Target, DUF3813 domain-containing protein: MGNLLFQQARDAVENAVSCSSGTEQQDLVYRAKNALQSAYANSSTAEKVQLREMQEQLQNITNLH

Starting nanobody (VHH), numbered sequentially along the chain: EVQLVESGGGLVQAGGSLRLFCAASGFTSPNADMAWLRQAPGKRREWVADITGDGSTNYADSVKDRFTISRDNAKNTVSLQMNSLKPEDTAIYFCARVEFDDDDDDEPGLPFKVYWGQGTQVTVSS

Predicted starting complex, target first:
Amino acid sequence: MGNLLFQQARDAVENAVSCSSGTEQQDLVYRAKNALQSAYANSSTAEKVQLREMQEQLQNITNLH
Amino acid sequence: EVQLVESGGGLVQAGGSLRLFCAASGFTSPNADMAWLRQAPGKRREWVADITGDGSTNYADSVKDRFTISRDNAKNTVSLQMNSLKPEDTAIYFCARVEFDDDDDDEPGLPFKVYWGQGTQVTVSS
Repeated sequence: MGNLLFQQARDAVENAVSCSSGTEQQDLVYRAKNALQSAYANSSTAEKVQLREMQEQLQNITNLH
Repeated sequence: EVQLVESGGGLVQAGGSLRLFCAASGFTSPNADMAWLRQAPGKRREWVADITGDGSTNYADSVKDRFTISRDNAKNTVSLQMNSLKPEDTAIYFCARVEFDDDDDDEPGLPFKVYWGQGTQVTVSS
């Protein structure tokens, strides 16, 4: 059984990363960051590694702007 | 200075075995969770195995029953015994360490950091 909050965070990050609209992307990044915060508490070690990488992806998007 | 250093990689024939090591230095947490991940050419990095501070282990299905993760807390090392190696196991293998950060920082973010080694190449020939 997968961690539902982890799956939601992954989907949110993919939406933010694949978005081509700068204004929509900012909203998607915000939502993705919140989803990451919700997911970590019950995450496995494997999931924590992935959550951290996703946070860094979002920071890279933010730093470009 | 904190550091993770992987070793033990190399070239091995299919069906053979290798043992990888990850040495941690400079960390103040004695029993952080540790993981092995791998990245094959042209593929995303994938989780292989992890071991918690209290010794619980988890494995990816593709390596279960062939790979064994273990830790030596006195030496601050984690190892990965790899048996019955297949060409599809060819990859750069990375050690990762999860460190919780309890510093009260205003910056929004996850309450942990992941540290990475530089990786060690494993090549399995057919």

All structures and effects on binding are computed predictions, and none has been tested by experiment.

## Trial 1: Positions 50 and 52

The CDR2 pair p.Asp50Leu + p.Thr52Ser ranks lower than the starting design, which remains the parent. Binder Asp50 rests against target Thr45, which binder Thr52 only grazes. Leucine may suit this polar neighbor less well, but the variant has no reliable modeled placement to confirm it.

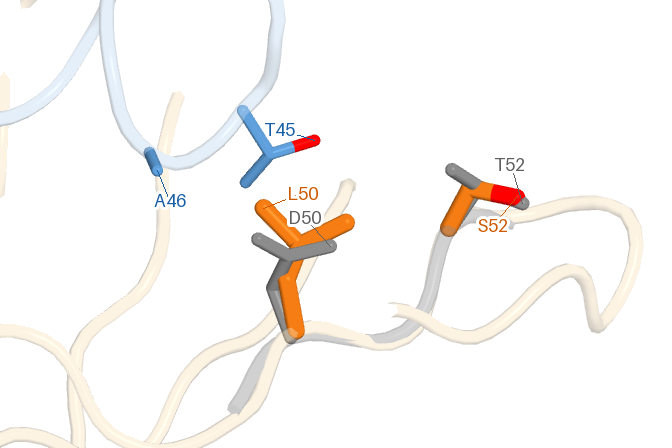
The swaps p.Asp50Leu + p.Thr52Ser are overlaid on the parent's pose near target Thr45 and Ala46, with old side chains gray, new ones orange and target residues blue. Each close-up shows one of several predicted models, with close polar atoms joined by dashes; some don't hold up in repeat predictions, and the text doesn't count them.

## Trial 2: Positions 33 and 111

With p.Asp33Asn + p.Pro111Val, the design scores far below the parent. Asp33 in the binder's CDR1 hydrogen-bonds to target Thr45, and Pro111 in its CDR3 lies against target Tyr40. Losing either the carboxylate or proline's backbone restraint could matter, though the variant's position on the target is uncertain.

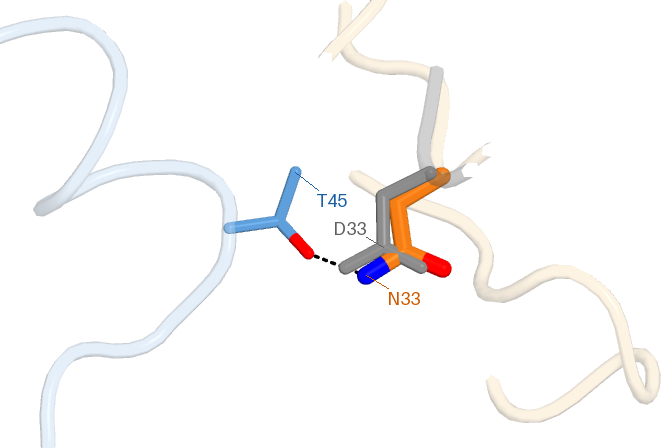
The swap p.Asp33Asn is shown beside target Thr45.

## Trial 3: Positions 110 and 112

The combination p.Leu110Lys + p.Phe112Pro is predicted to be damaging. Binder Leu110 nestles among target Leu36, Tyr40 and Leu51, while binder Phe112 meets target Tyr40 and Lys48 and makes a backbone hydrogen bond to Arg52. No dependable arrangement emerges for the variant. Plausibly, lysine brings charge into a hydrophobic patch, while proline removes an aromatic surface and constrains the backbone.

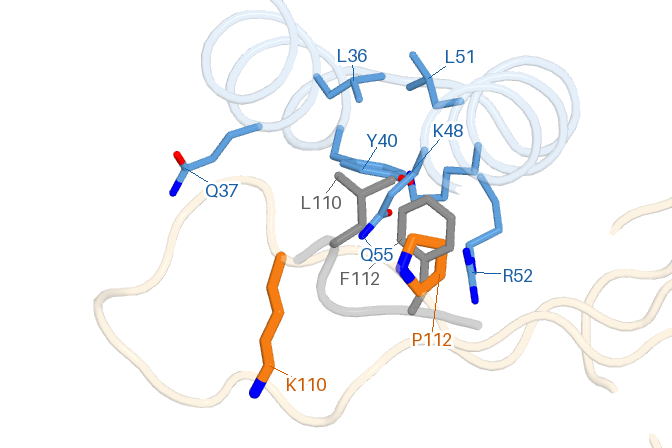
The swaps p.Leu110Lys + p.Phe112Pro appear with target Leu36, Tyr40, Lys48, Leu51 and Arg52.

## Trial 4: Positions 109 and 110

Introducing p.Gly109Arg + p.Leu110Val lowers the ranking. In the parent, the Gly109 backbone hydrogen-bonds to target Gln37. Arginine might be repelled by nearby target Arg52, and valine may be too short for the patch that leucine fills. Both ideas are tentative because the variant cannot be placed with confidence.

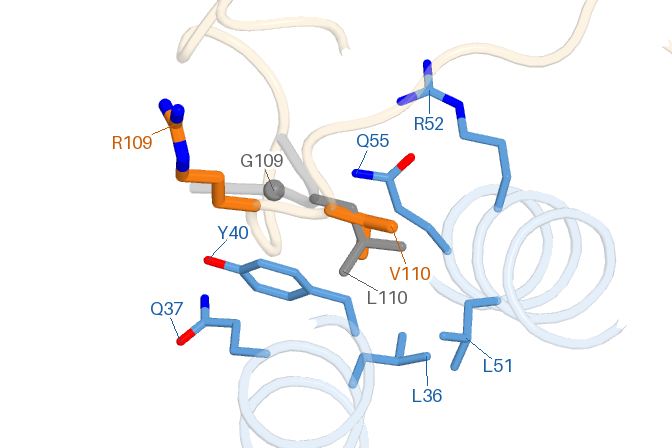
Target Leu36, Gln37, Tyr40, Leu51 and Arg52 are drawn around p.Gly109Arg + p.Leu110Val.

## Trial 5: Positions 58 and 100

Together, p.Asn58Asp + p.Phe100Glu are predicted to destabilize the complex. Binder Asn58, in CDR2, has no persistent partner, whereas Phe100 in CDR3 leans on target Lys48. Loss of the ring is thus the likelier cause, although the modeled complex is too uncertain to show it.

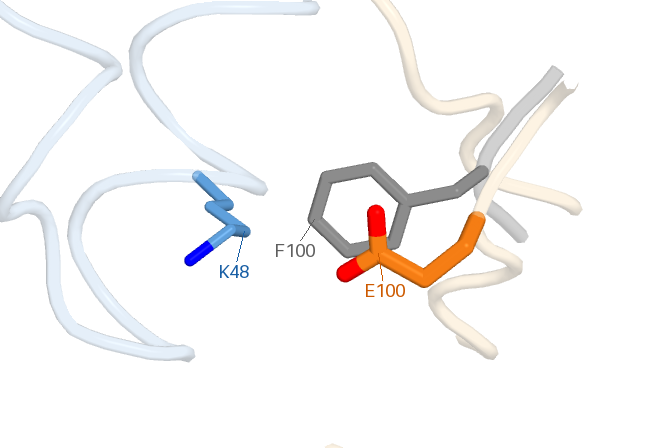
The swap p.Phe100Glu is shown with target Lys48.

## Trial 6: Positions 109 and 112

The pair p.Gly109Ala + p.Phe112Tyr is predicted to be tolerated, ranking about level with the parent, and is not retained. Binder Ala109 keeps the backbone bond to target Gln37. Binder Tyr112 preserves phenylalanine's contacts and adds a hydrogen bond to the target backbone at Lys48. That bond may only repay the cost of taking a hydroxyl out of water.

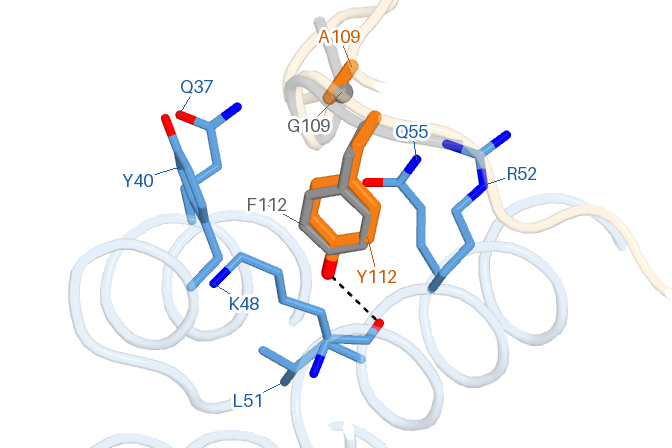
The swaps p.Gly109Ala + p.Phe112Tyr appear with target Gln37, Tyr40, Lys48 and Arg52.

## Trial 7: Position 109

On its own, p.Gly109Asp ranks higher, and this design becomes the parent. Binder Asp109 retains the backbone bond to target Gln37, forms a salt bridge with target Arg52, and both touches and hydrogen-bonds to target Gln55. Binder Phe112 also settles against Arg52. The gain probably comes from a short acidic side chain reaching polar partners that glycine cannot.

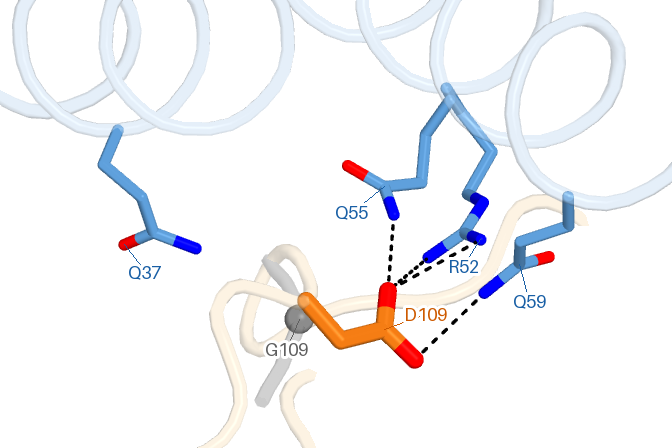
Target Gln37, Arg52, Gln55 and Gln59 are drawn around p.Gly109Asp.

## Trial 8: Positions 108 and 109

The variant p.Pro108Asn + p.Asp109Ser scores below the new parent. Binder Asn108 trades proline's backbone bond to target Gln55 for one to Gln37 and meets target Lys33. Binder Ser109 keeps only the backbone bond to Gln37. The missing salt bridge and Gln55 contacts may explain the decline.

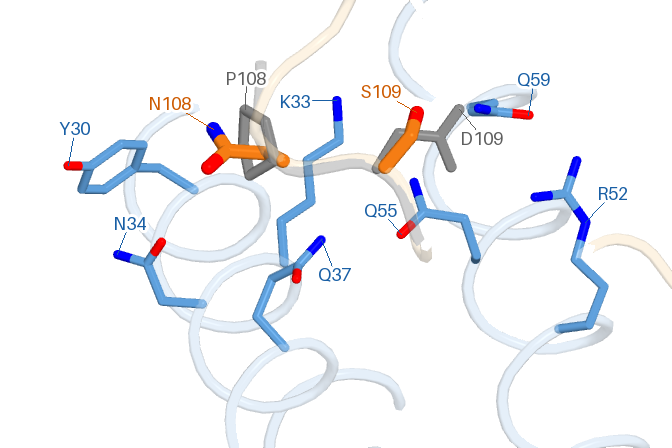
The swaps p.Pro108Asn + p.Asp109Ser appear with target Lys33, Gln37, Arg52 and Gln55.

## Trial 9: Position 100

Made alone, p.Phe100Glu is predicted to be strongly damaging. The parent's ring lies against target Lys48, but glutamate finds no lasting contact, and binder Leu110 loses touch with target Tyr40. Lysine has a long hydrocarbon stem as well as a charged tip, and covering that stem appears more useful here than offering an opposite charge.

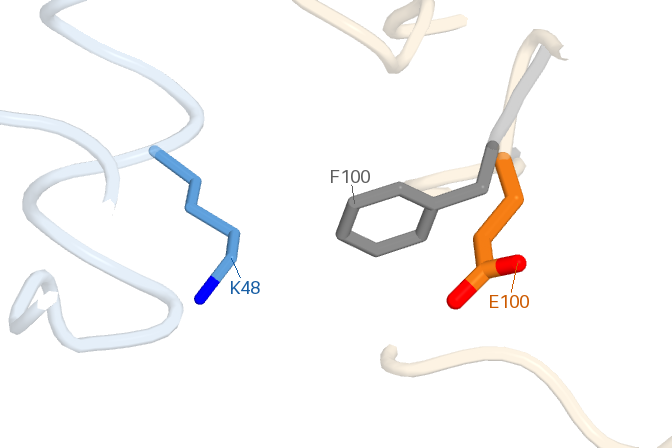
Target Lys48 is drawn beside p.Phe100Glu.

## Trial 10: Position 98

The CDR3 swap p.Val98Ile leaves the ranking essentially unchanged and is not carried forward. Valine only brushes target Thr45 and Lys48, while the larger isoleucine sits against both. The site evidently has room for another carbon, but filling it brings no clear predicted benefit.

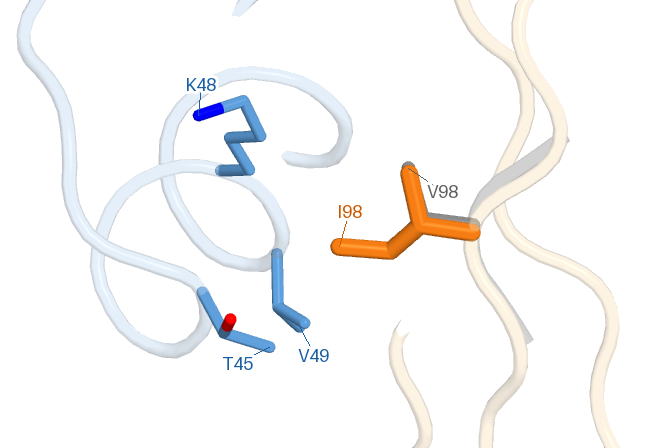
The swap p.Val98Ile is shown with target Thr45, Lys48 and Val49.

## Trial 11: Positions 34 and 52

A design carrying p.Met34Ala + p.Thr52Ser ranks lower than the parent. In the binder's CDR1, residue 34 skims target Thr45 before and after, while binder residue 52 loses its marginal contact there. These small differences do not explain the result.

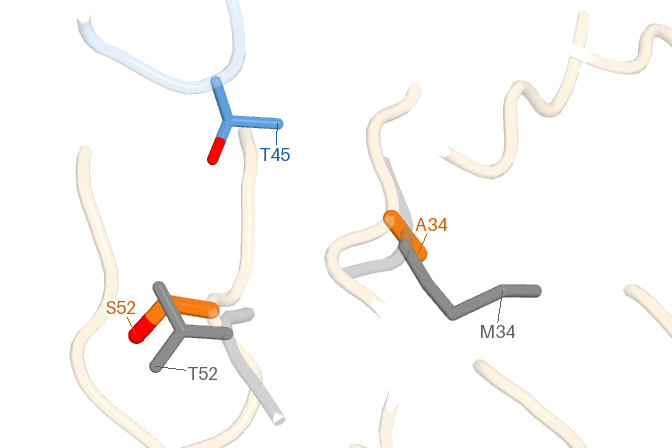
The swaps p.Met34Ala + p.Thr52Ser appear with target Thr45.

## Trial 12: Positions 33 and 50

Combining p.Asp33Ser + p.Asp50Pro is predicted to destabilize the complex severely. Both binder aspartates contact target Thr45, and the variant has no well-defined placement. Serine may fail to reproduce the Asp33 hydrogen bond, and proline could distort the strand leading into CDR2.

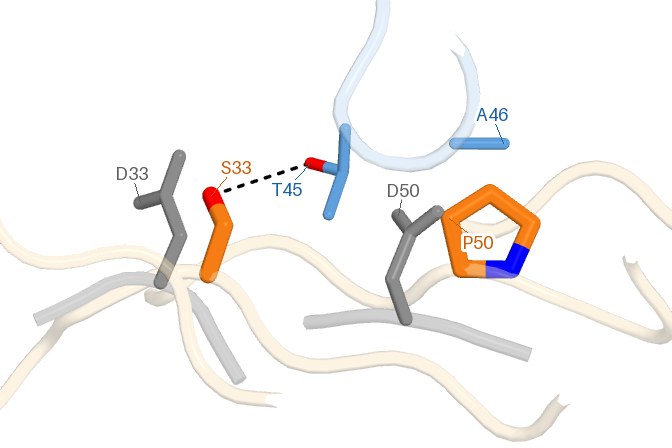
Target Thr45 and Ala46 are drawn with p.Asp33Ser + p.Asp50Pro.

## Trial 13: Positions 109 and 114

After p.Asp109Leu + p.Val114Trp, the design ranks far lower. Leucine cannot make aspartate's salt bridge to target Arg52, and tryptophan may crowd the spot where binder Val114 meets target Val49 and Arg52. Without a trustworthy model of the complex, either explanation remains open.

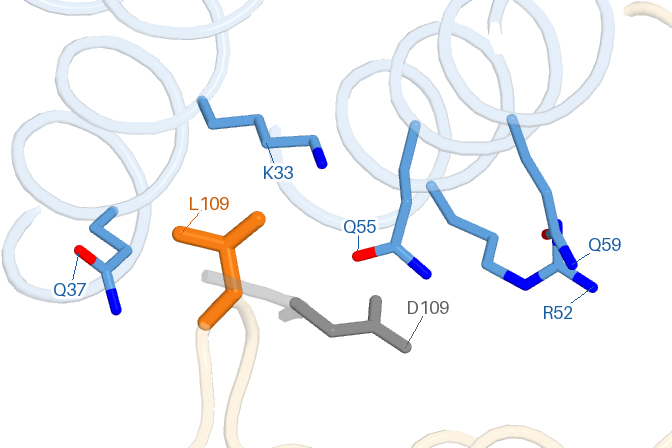
The swap p.Asp109Leu is shown with target Gln37, Arg52 and Gln55.

## Trial 14: Positions 34 and 108

The pair p.Met34Phe + p.Pro108Gln is predicted to be advantageous, and both swaps enter the parent. Binder Gln108 keeps the backbone bond to target Gln55, lies along target Tyr30 and Lys33, and hydrogen-bonds to the target's Asn34 and Tyr30 backbone. Binder Phe34, like methionine, hardly reaches target Thr45. Glutamine's reach and amide group offer the more visible explanation, but neither swap is tested alone.

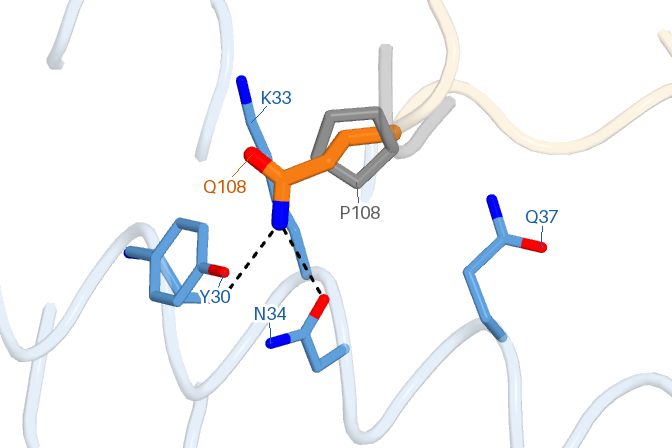
Target Tyr30, Lys33, Asn34 and Gln37 are drawn around p.Pro108Gln.

## Trial 15: Positions 108 and 109

With p.Gln108Phe + p.Asp109Gly, the design scores far below the parent. Binder Phe108 touches target Lys33, Gln55 and Gln59 but gives up target Tyr30 and Asn34. Binder Gly109 merely grazes target Gln37, and target Arg52 loses both its salt bridge and its bond to the binder's Phe112 backbone. Aromatic contact seems a poor replacement for this polar network.

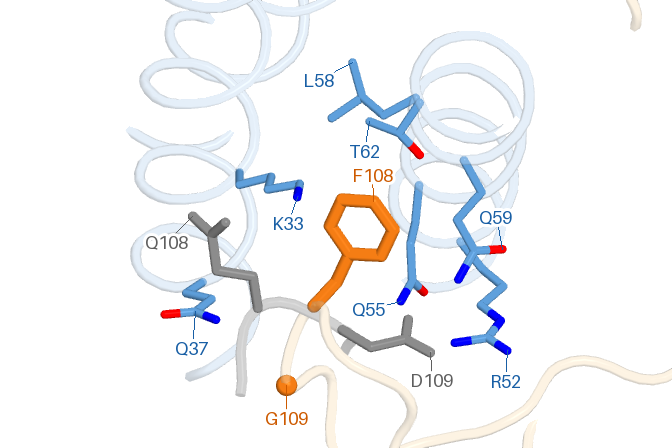
The swaps p.Gln108Phe + p.Asp109Gly appear with target Lys33, Gln37, Arg52, Gln55 and Gln59.

## Trial 16: Positions 104 and 113

The CDR3 swaps p.Asp104Tyr + p.Lys113Arg score above the parent and are both carried forward. Binder residue 104 has no stable target contact in either form. Binder Arg113, like lysine, lies against target Arg52 despite their shared positive charge, and binder Gln108 loses its bond to the target's Tyr30 backbone. The contacts leave this improvement unexplained.

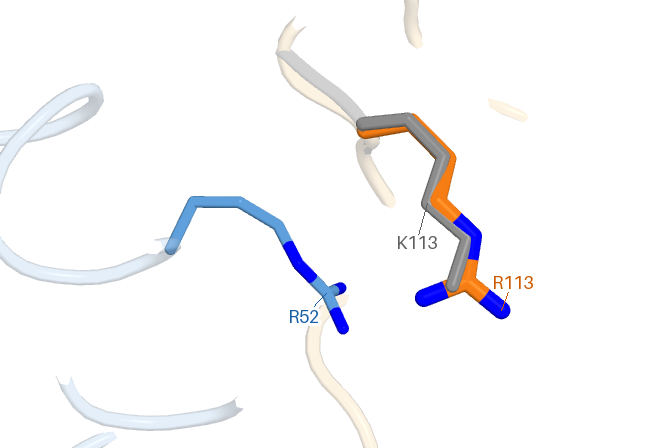
The swap p.Lys113Arg is shown beside target Arg52.

## Trial 17: Positions 35 and 112

For p.Ala35Leu + p.Phe112Glu, the predicted damage is large. In CDR1, binder Leu35 presses on target Thr45 and Val49, where alanine scarcely reaches the former. Binder Glu112 hydrogen-bonds to target Tyr40 but loses the ring's packing against target Lys48 and Arg52. The salt bridge from binder Arg45 to target Glu53 also disappears. Crowding, loss of aromatic surface or both could be responsible.

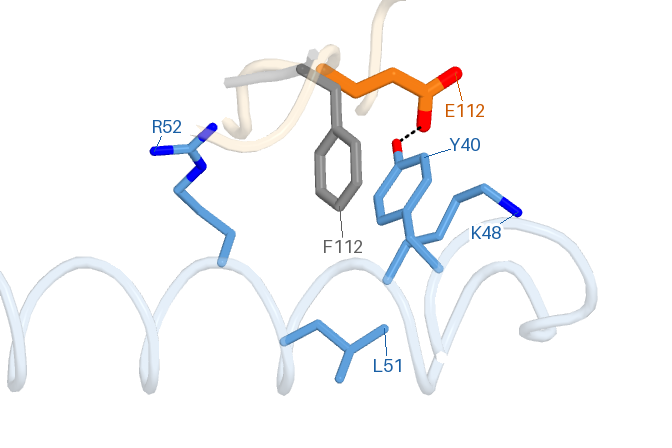
Target Tyr40, Lys48, Leu51 and Arg52 are drawn around p.Phe112Glu.

## Trial 18: Positions 100 and 109

The variant p.Phe100Glu + p.Asp109Gly ranks much lower than the parent. This time binder Glu100 forms a salt bridge with target Lys48 and a hydrogen bond to target Tyr40. Binder Gly109, however, loses target Arg52 and Gln55, and binder Gln108 lets go of target Tyr30 and Asn34. The new ion pair apparently cannot offset the missing ring and loop contacts.

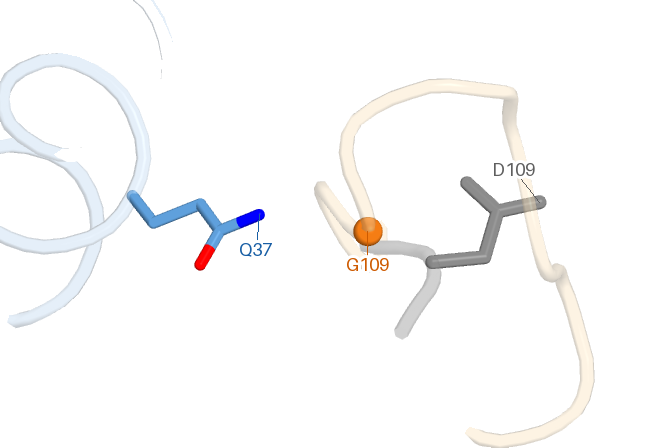
The swap p.Asp109Gly appears near target Gln37, with the parent overlaid on the variant's pose.

## Trial 19: Position 109

The single swap p.Asp109Phe is predicted to destabilize the complex greatly. Binder Phe109 spreads over target Lys33, Leu36, Gln37 and Gln55, but the salt bridge to target Arg52 is gone. Binder Phe100 also parts from target Lys48, and binder Gln108 from target Tyr30. Broader local contact seems to come at the expense of charge pairing and the fit of the surrounding loop.

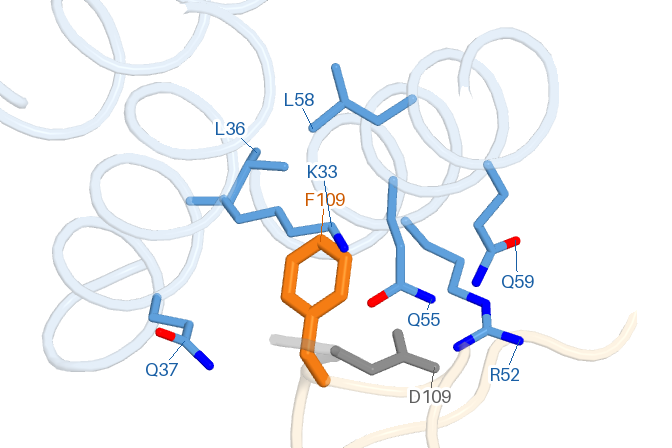
The swap p.Asp109Phe is shown with target Lys33, Leu36, Gln37, Arg52 and Gln55.

## What the predictions favor

The best design comes from trial 16 and ranks far higher than the start, carrying p.Met34Phe + p.Asp104Tyr + p.Pro108Gln + p.Gly109Asp + p.Lys113Arg: EVQLVESGGGLVQAGGSLRLFCAASGFTSPNADFAWLRQAPGKRREWVADITGDGSTNYADSVKDRFTISRDNAKNTVSLQMNSLKPEDTAIYFCARVEFDDDYDDEQDLPFRVYWGQGTQVTVSS

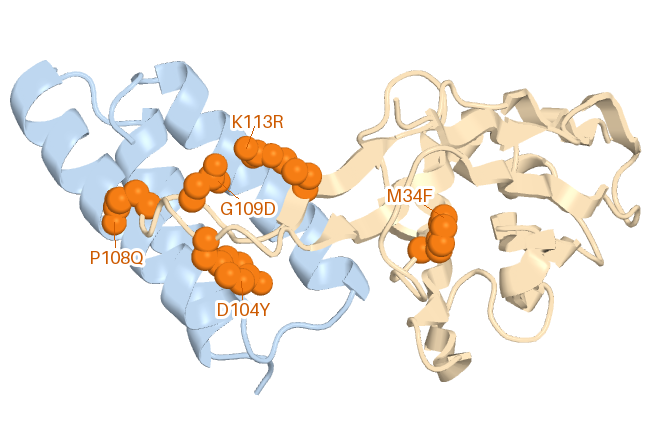
The final complex has the target in pale blue, the binder in pale orange and the side chains that differ from the start as orange spheres.

Against this helical surface, the predictions favor a CDR3 with a hydrophobic center. Binder Leu110 fills the patch at target Leu36, Tyr40 and Leu51, while binder Pro111 and Val114 cover target Tyr40 and Val49, respectively. Aromatic rings at binder positions 100 and 112 suit target Lys48, and tyrosine appears tolerated at 112.

Around that center, polar side chains are favored. The clearest case is binder Asp109, facing target Arg52 and Gln55. Binder Gln108 extends the interface to target Tyr30, Lys33 and Asn34, although its benefit, like that of binder Phe34, Tyr104 and Arg113, is seen only in a paired swap. Binder Asp33 and Asp50 hold target Thr45, and the unvaried framework residues Arg45, Trp47 and Trp116 meet target Glu53, Ala46 and Val49, respectively.

The predictions argue against replacing binder Asp109 or putting glutamate at 100. On the evidence of paired swaps, they also disfavor charged or smaller residues at 110 and 112, and removal of the aspartates at 33 and 50. Added contacts are a poor guide to predicted binding when they displace these interactions.